Side-chain replacements in a nanobody against UreF

The target is urease accessory protein UreF from Alkalilimnicola ehrlichii: MSTETNPGLAQRRLWQLISPTLPIGAYSYSAGLEYAVEAGWLRNADAVADWLQGQLHHALAPVDIPALARLHAAWQSDDAVAVHYWSQWLRACRETKELREEDRHVGQALARLLRDLDLPEAAPWVDDPIAGWPTLYALAVARWAIPLETAAEAYLWAWCENQVSAAIKLVPLGQTAGQRLLLEMAEPVGEAARQGLALEDEEMGGGLPGVALASSLHETQYSRLFRS

The starting nanobody, numbered sequentially rather than by an antibody scheme, is: EVQLVESGGGVVQPGGSLRLSCAASGFAFSTYALYWYRQAAGIERELIATISSTGIKQYVDSVKGRFTISRDNSENTMYLQMNSLRAEDTGLYYCARVTIRLGYKYYWGQGTLVTVSS

Co-folded model of the target and the binder:
Amino acid sequence: MSTETNPGLAQRRLWQLISPTLPIGAYSYSAGLEYAVEAGWLRNADAVADWLQGQLHHALAPVDIPALARLHAAWQSDDAVAVHYWSQWLRACRETKELREEDRHVGQALARLLRDLDLPEAAPWVDDPIAGWPTLYALAVARWAIPLETAAEAYLWAWCENQVSAAIKLVPLGQTAGQRLLLEMAEPVGEAARQGLALEDEEMGGGLPGVALASSLHETQYSRLFRS
Amino acid sequence: EVQLVESGGGVVQPGGSLRLSCAASGFAFSTYALYWYRQAAGIERELIATISSTGIKQYVDSVKGRFTISRDNSENTMYLQMNSLRAEDTGLYYCARVTIRLGYKYYWGQGTLVTVSS
Repeated sequence: MSTETNPGLAQRRLWQLISPTLPIGAYSYSAGLEYAVEAGWLRNADAVADWLQGQLHHALAPVDIPALARLHAAWQSDDAVAVHYWSQWLRACRETKELREEDRHVGQALARLLRDLDLPEAAPWVDDPIAGWPTLYALAVARWAIPLETAAEAYLWAWCENQVSAAIKLVPLGQTAGQRLLLEMAEPVGEAARQGLALEDEEMGGGLPGVALASSLHETQYSRLFRS
Repeated sequence: EVQLVESGGGVVQPGGSLRLSCAASGFAFSTYALYWYRQAAGIERELIATISSTGIKQYVDSVKGRFTISRDNSENTMYLQMNSLRAEDTGLYYCARVTIRLGYKYYWGQGTLVTVSS
């Protein structure tokens, strides 16, 4: 393990990782926004801004960000048990089948990309049903020596960017209105990242039952990974 | 050299208890997750319990509530407390360590035999 870092290289790796042009297929966390538009909740830019802030505070900060921190630590410590535990926890926290499938698809796509970019740890995740974006994002963050705090902010920023891109098409919004939304979200993104990184285990999930479900070994996928 | 040495196996009657130990050397024990597997005659090894470097414990359904995995990082030793033993618990018990960043390389002990018979 190198004791030196190259901060500029880590930064450029992060820019690559969160780029909208990342070749992971139809990367999108838009299922939640699509539902909200169809339900009539999102009629203008102000409604979208409120919804984004609500999701950042109530869905991502208590779930994705603290899980990202634990996954990052687990990858850095070579702790396969903790990686699988927090991956299962996170999947259990996805409230609908659509959200679970969306997260799995983008996570598996990232796993294929990272494997092809010479991160062999990603290979078993390519077809793993508990794969999710945060798990494979955390692998890249750990192996590319990206600071966790910066990676957490970037995670939320990329999510916001994807949501705004979807809102431009679906609400619809003008392009300038979309840019104004992103400008407005910059401080909430930082606040949500700090909130999530500060959570203790018992504070995670906002009362969801995911922790209880993740404490069991499921004989199916986890046993197959550890049979060699 | 990574070494894992199991001990504590033996013959016990159904309903009895045994405590297995896995003494580790040659690596930074406290930083690795550790695993207990068992192998009955004619069957592939099966994972039965895991413990993370931070103490997260997981069990397969067939041993949950009867077996307890633990670790003592000051002694570089992992344990498996086995209670309410059944005939189907008979087999060779192995501890293992996995290195993820080497493409999931396994390191195994030689196993300790547990026989549950009346």

All structures and outcomes here are computed predictions, and none has been checked by experiment.

1. The first round makes S53E/I56L in CDR2 of the starting nanobody, our initial parent sequence. Binder S53 hydrogen-bonds to target D79, and binder I56 rests against target Y85. The variant is predicted to be a comparable hit to the parent sequence, which is kept. L56 adds target A82 and W86, while E53 bonds to target S77 but brings its negative charge near D79, so gains and costs may cancel.

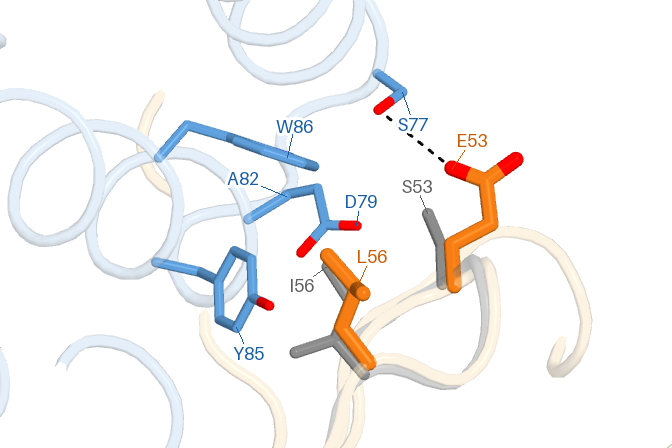
Replacements I56L/S53E, with old side chains in gray, new ones in orange, and target S77, D79, A82, Y85 and W86 in blue. Here and below, any dashes link polar atoms that lie close in one sampled model; a bond that most other predictions lack is treated as absent in the text.

2. Next is S53Y/K57D/Y106R. Binder S53 bonds to target D79, K57 grazes target S215, and Y106 in CDR3 lies against target F226 and S228, bonding to the F226 backbone. Carrying these replacements, the nanobody is expected to bind far more weakly than the parent sequence. It has no reliable predicted placement, so contacts cannot tell us which replacement is responsible.

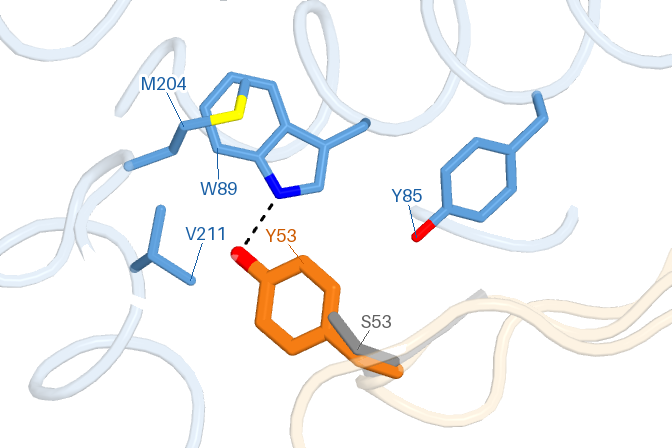
S53Y, with the parent overlaid on the variant's pose, near target Y85, W89, M204 and V211.

3. In Q58Y/I100L, binder Q58 of CDR2 starts out touching target L217 and bonding to the A214 backbone, while binder I100 of CDR3 sits against target W75, D78, A80 and E121. The pair is expected to leave the complex about as strong as before, and is not kept. Y58 turns to target H218, E219 and Y222, and L100 holds the isoleucine's contacts except target E121. This looks like a roughly even exchange.

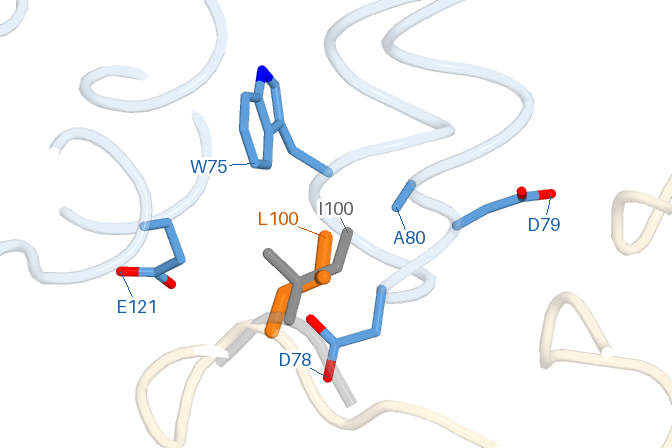
I100L beside target W75, D78, D79, A80 and E121.

4. L34M/S52L/Q58M changes binder L34, which has no steady target contact, S52, which touches target V81, and Q58, which bonds to target A214. The model gives a far weaker hit than the parent sequence, with no convincing docked arrangement. Leucine may crowd V81, and methionine lacks glutamine's hydrogen-bonding amide, but neither effect is isolated.

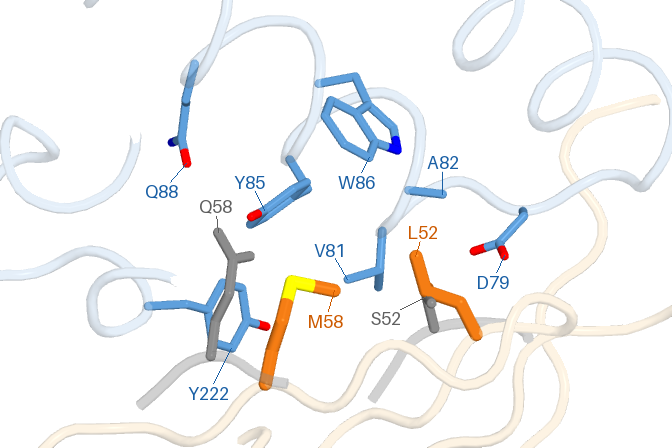
Q58M/S52L with target D79, V81, A82, Y85, W86, Q88 and Y222.

5. V98W/I100Y puts aromatic rings into CDR3, where binder V98 just brushes target D78 and I100 lies on the target patch around W75 and A80. So modified, the nanobody is predicted to be a much weaker binder than the parent sequence. Its position becomes uncertain, perhaps because the rings need more room than this patch offers.

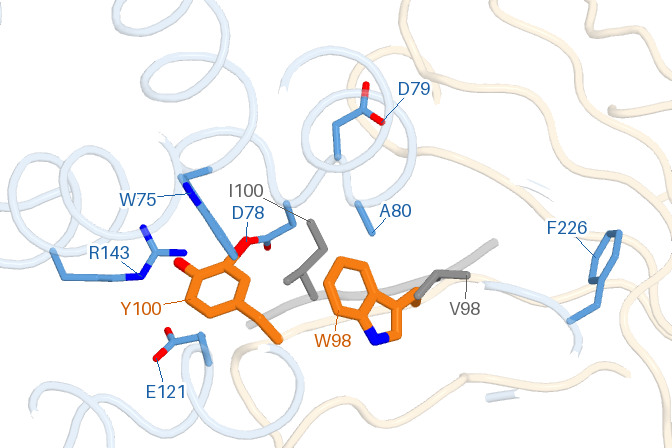
I100Y/V98W with target W75, D78, A80, E121, R143 and F226.

6. T31N/S53N/Y104F touches each CDR. Binder T31 skims target S77, S53 bonds to target D79, and Y104 leans on target E121 and P124 while bonding to W125 and the E121 backbone. These replacements are expected to weaken the complex greatly, and no dependable pose emerges. Loss of the tyrosine hydroxyl could matter, but so could either asparagine.

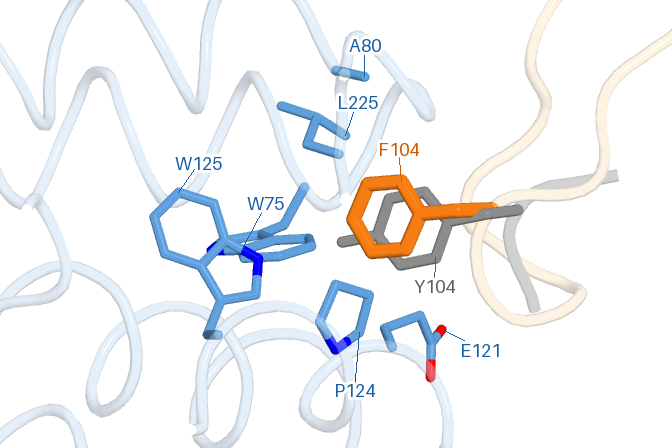
Y104F among target W75, A80, E121, P124, W125 and L225.

7. T50W/Y59L alters CDR2, where binder T50 contacts target V81 and Y59 pairs backbone to backbone with target L217. This is a far weaker predicted hit than the parent sequence, without a settled orientation. Leucine could in principle keep a backbone bond, so the bulky tryptophan beside V81 is the likelier cause.

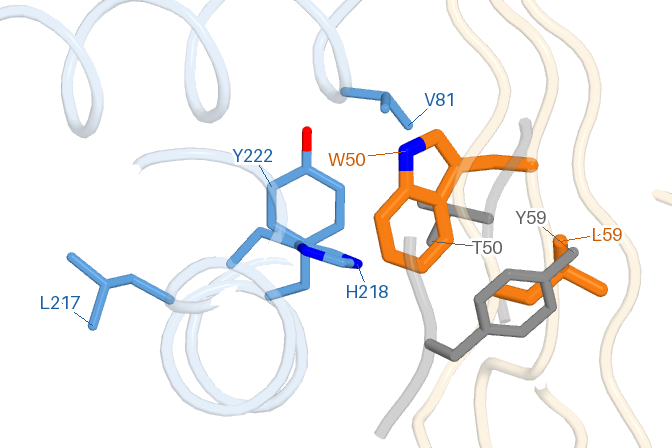
T50W/Y59L with target V81, L217, H218 and Y222.

8. T31L/A33H enlarges two CDR1 residues: T31, at the edge of target S77, and A33, against target V81. With this pair, the nanobody is expected to bind much less well than the parent sequence. The model cannot place it reliably, possibly because histidine does not fit where alanine's methyl group meets V81.

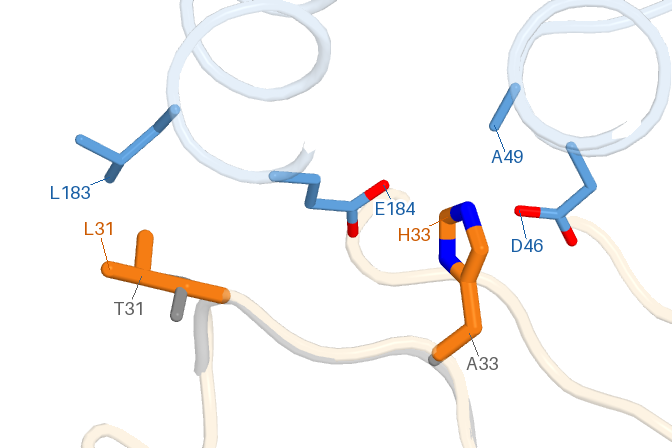
A33H/T31L, with the parent overlaid on the variant's pose, near target D46, A49, L183 and E184.

9. Q58Y/Y106L replaces binder Q58, beside target A214 and L217, and binder Y106, beside target F226 and S228. The combination is predicted to weaken the complex sharply, leaving no trustworthy contacts to read. Since Q58Y is tolerated in round 3, suspicion falls on Y106L and the loss of its aromatic ring.

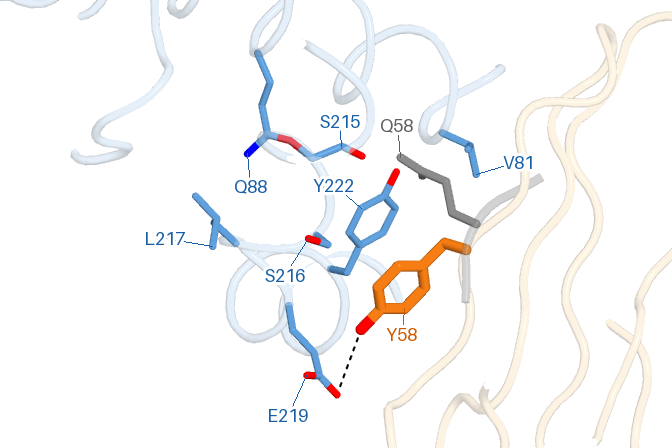
Q58Y with target V81, Q88, S215, S216, L217, E219 and Y222.

10. Y35A/Y59I/Y104L exchanges three binder tyrosines, which meet target V81, L217 and the E121/P124/W125 patch, respectively. The result is modelled as a far weaker hit than the parent sequence and lacks a well-defined binding mode. Removing so much aromatic surface plausibly leaves gaps, though the individual costs are unknown.

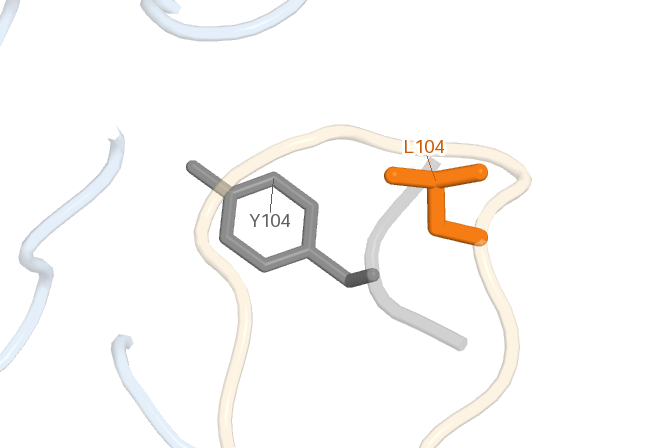
Y104L, with the parent overlaid on the variant's pose and no target residue within drawing range.

11. K57N/I100N substitutes asparagine for binder K57, which hardly reaches target S215, and I100, which nestles against target W75 and A80. Carrying both, the nanobody is predicted to bind far more weakly than the parent sequence. No credible pose remains, and a polar amide may be a poor substitute for isoleucine on those nonpolar surfaces.

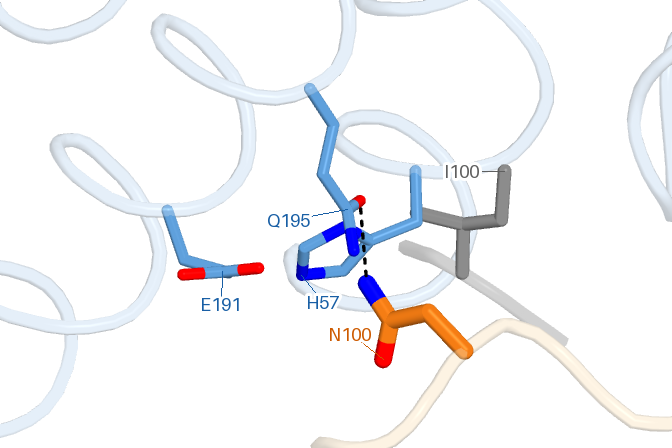
I100N, with the parent overlaid on the variant's pose, near target H57, E191 and Q195.

12. S52Y/I100Y places tyrosines at binder S52, next to target V81, and I100, next to target W75 and A80. The pair is expected to destabilize the complex severely, and the docking is unresolved. Together with rounds 4 and 5, this suggests limited space at one or both positions.

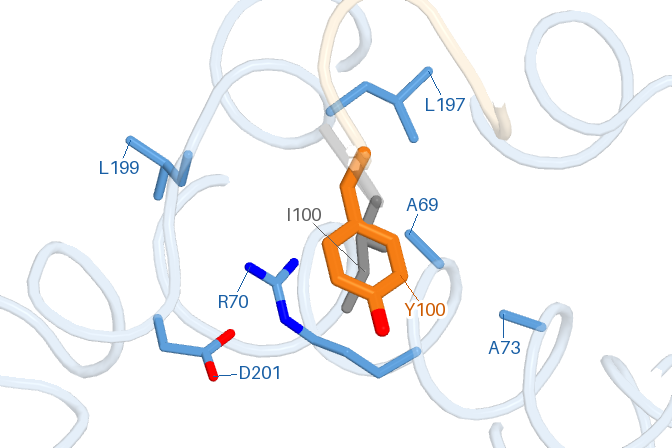
I100Y, with the parent overlaid on the variant's pose, near target A69, R70, A73, L197, L199 and D201.

13. Q58L/I100L puts leucine at binder Q58, which bonds to target A214 and touches L217, and at I100 on the target W75 patch. This is a stronger predicted hit than the parent sequence and becomes the new parent. L58 lies against target V81, S215, L217 and Y222, while L100 behaves as in round 3. Those two variants differ only at position 58, so leucine's nonpolar fit there probably explains the advantage.

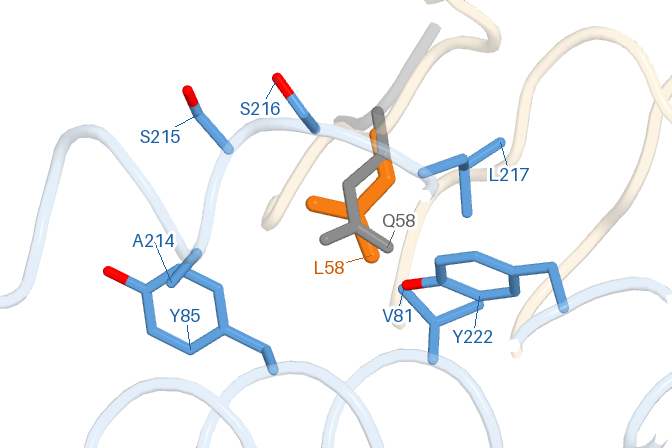
Q58L with target V81, Y85, A214, S215, S216, L217 and Y222.

14. A33G/L100I/Y104W starts from this parent, in which binder A33 touches target D79 and V81, L100 touches target W75, D78 and A80, and Y104 touches target E121 and P124. The variant is expected to be a weaker binder than the parent sequence and is set aside. W104 reaches target W75, A80 and L225, and I100 regains target E121, but G33 makes only faint contact. Binder L58 also leaves target V81, and binder R101 loses a salt bridge to target D78, losses that may outweigh the gains.

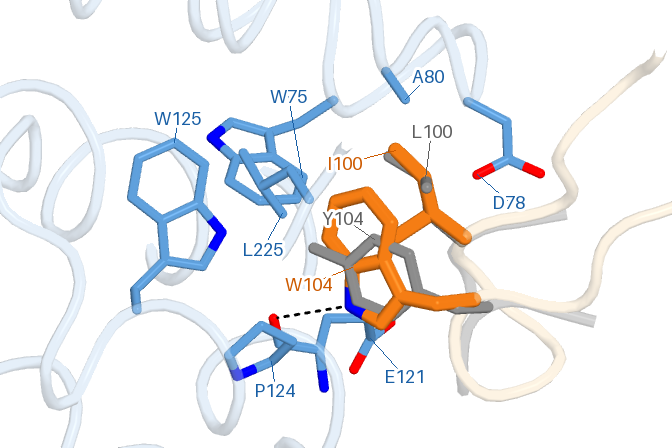
Y104W/L100I with target W75, D78, A80, E121, P124, W125 and L225.

15. L58Q/L100I/Y106W restores two starting residues and enlarges an aromatic one. Binder L58 sits by target V81, S215, L217 and Y222, L100 by target W75, D78 and A80, and Y106 bonds to the target F226 backbone. The set is expected to strengthen the complex, and the variant becomes the parent sequence. Q58 now bonds to target Q88, I100 keeps the leucine's contacts, and W106 rests on target L225. Only Y106W separates this variant from the start, so it earns the credit over that design, probably through its broader nonpolar ring.

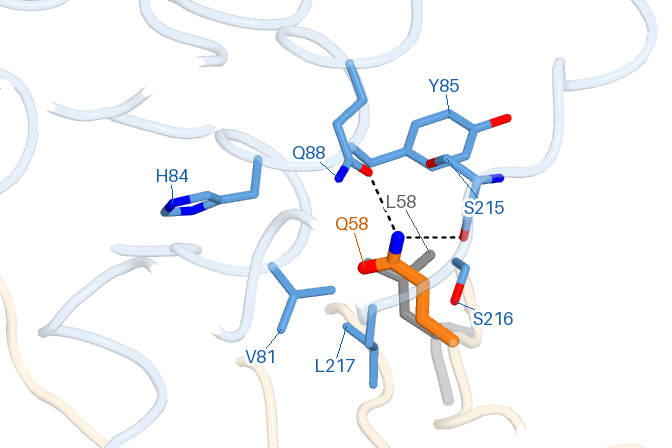
L58Q with target V81, H84, Y85, Q88, S215, S216 and L217.

16. A33G/Y104W is applied where binder A33 contacts target V81 and Y104 contacts target E121, P124 and L225. The variant is a far stronger predicted hit than the parent sequence and takes its place. G33 makes a backbone hydrogen bond to target D79, and W104 extends the tyrosine's contacts to target W75, A80 and W125. Glycine may allow a closer approach while tryptophan fills the patch. Both also appear in round 14, so their benefit seems to depend on binder position 58, 106 or both.

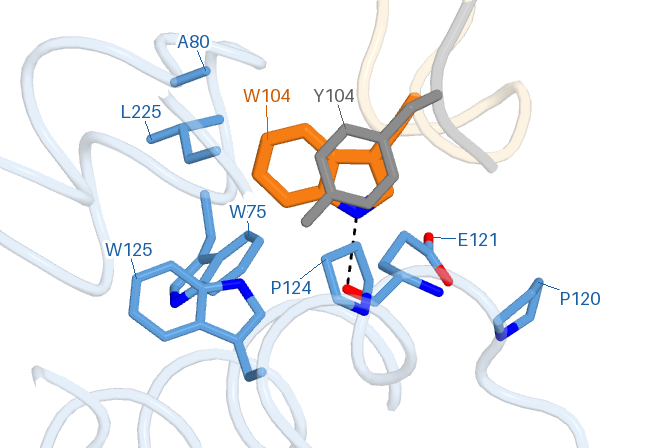
Y104W among target W75, A80, P120, E121, P124, W125 and L225.

17. T50R/S53H changes binder T50, against target V81, and S53, hydrogen-bonded to target D79. With these replacements, the nanobody is predicted to bind much more weakly than the parent sequence, and its placement is unreliable. As in round 7, a large residue at position 50 may collide with V81, although histidine could contribute too.

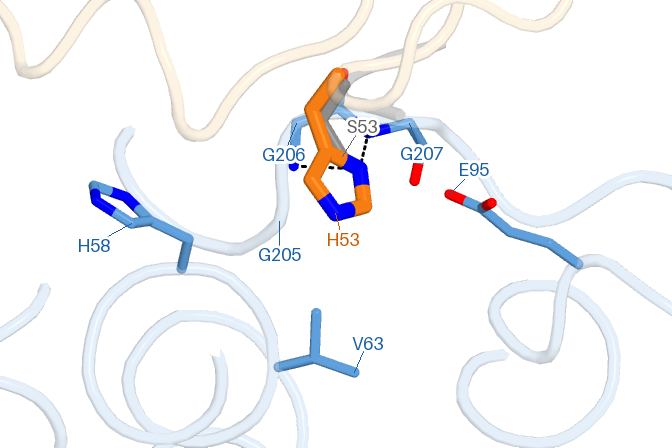
S53H, with the parent overlaid on the variant's pose, near target H58, V63, E95 and G205 to G207.

18. In Q58M/W106S, binder Q58 starts out bonded to target Q88 and A214 and touching Y85, S215 and L217, while binder W106 now rests on target S228. The pair is expected to weaken the complex drastically, with no secure pose. Losing the ring at 106 echoes rounds 2 and 9, but methionine also removes the amide at 58, so either could be responsible.

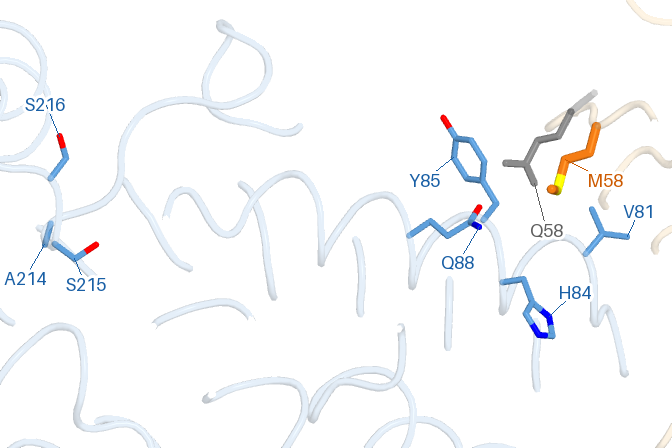
Q58M with target V81, H84, Y85, Q88, A214, S215 and S216.

19. L34M/Q58E changes binder L34, in glancing contact with target V81, and Q58, bonded to target Q88 and A214. The model gives a weaker hit than the parent sequence, which is retained. M34 still only grazes V81, while E58 stays against target Y85 and L217 but loses the hydrogen bonds. Binder D61 and K64 also lose theirs to target S216 and S215. A likely reason is that a carboxylate cannot donate hydrogen bonds as the amide does.

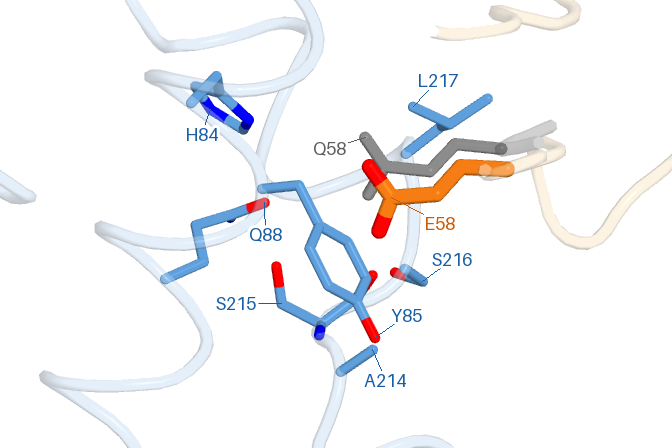
Q58E with target H84, Y85, Q88, A214, S215, S216 and L217.

The best design overall comes from round 16. It carries A33G/Y104W/Y106W relative to the start, is predicted to bind far better, and has a confidently modelled interface.

Its sequence is: EVQLVESGGGVVQPGGSLRLSCAASGFAFSTYGLYWYRQAAGIERELIATISSTGIKQYVDSVKGRFTISRDNSENTMYLQMNSLRAEDTGLYYCARVTIRLGWKWYWGQGTLVTVSS

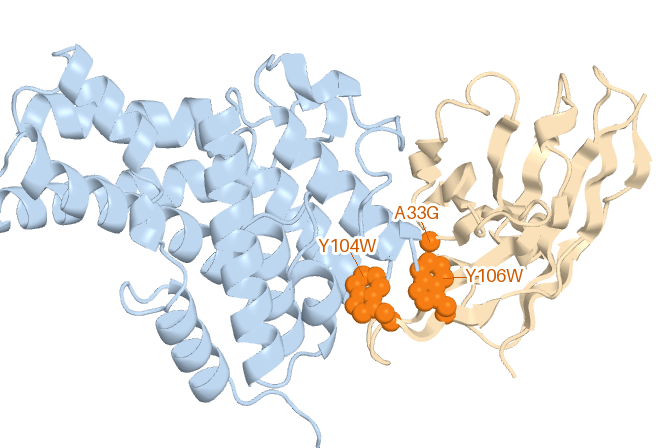
The whole final complex, with the target in pale blue, the binder in pale orange and A33G/Y104W/Y106W as orange spheres.

Against this target, the predictions favor a CDR3 that presents nonpolar side chains of well-matched size. Binder position 100 suits isoleucine or leucine against target W75, D78 and A80. Position 106 favors an aromatic ring, preferably tryptophan, near target L225 to S228. Tryptophan at binder 104 covers the patch formed by target W75, P124, W125 and L225, and is favored together with G33 when the binder also has Q58 and W106.

Around target D79 and V81, the predictions favor small binder residues, namely G33, T50, S52 and S53, alongside the ring of Y35. Binder position 58 does well with glutamine, which bonds to target Q88 and A214, or with leucine in the setting of round 13. Binder Y37, Y59 and R101 add hydrogen bonds to target F226, L217 and D78, respectively.

The changes to avoid appear to be bulky residues at binder 33, 50 or 52, tyrosine or asparagine at 100, methionine or glutamate at 58, and loss of the ring at 104 or 106. Each of these cautions is inferred from variants with several replacements, so none is established for a single position.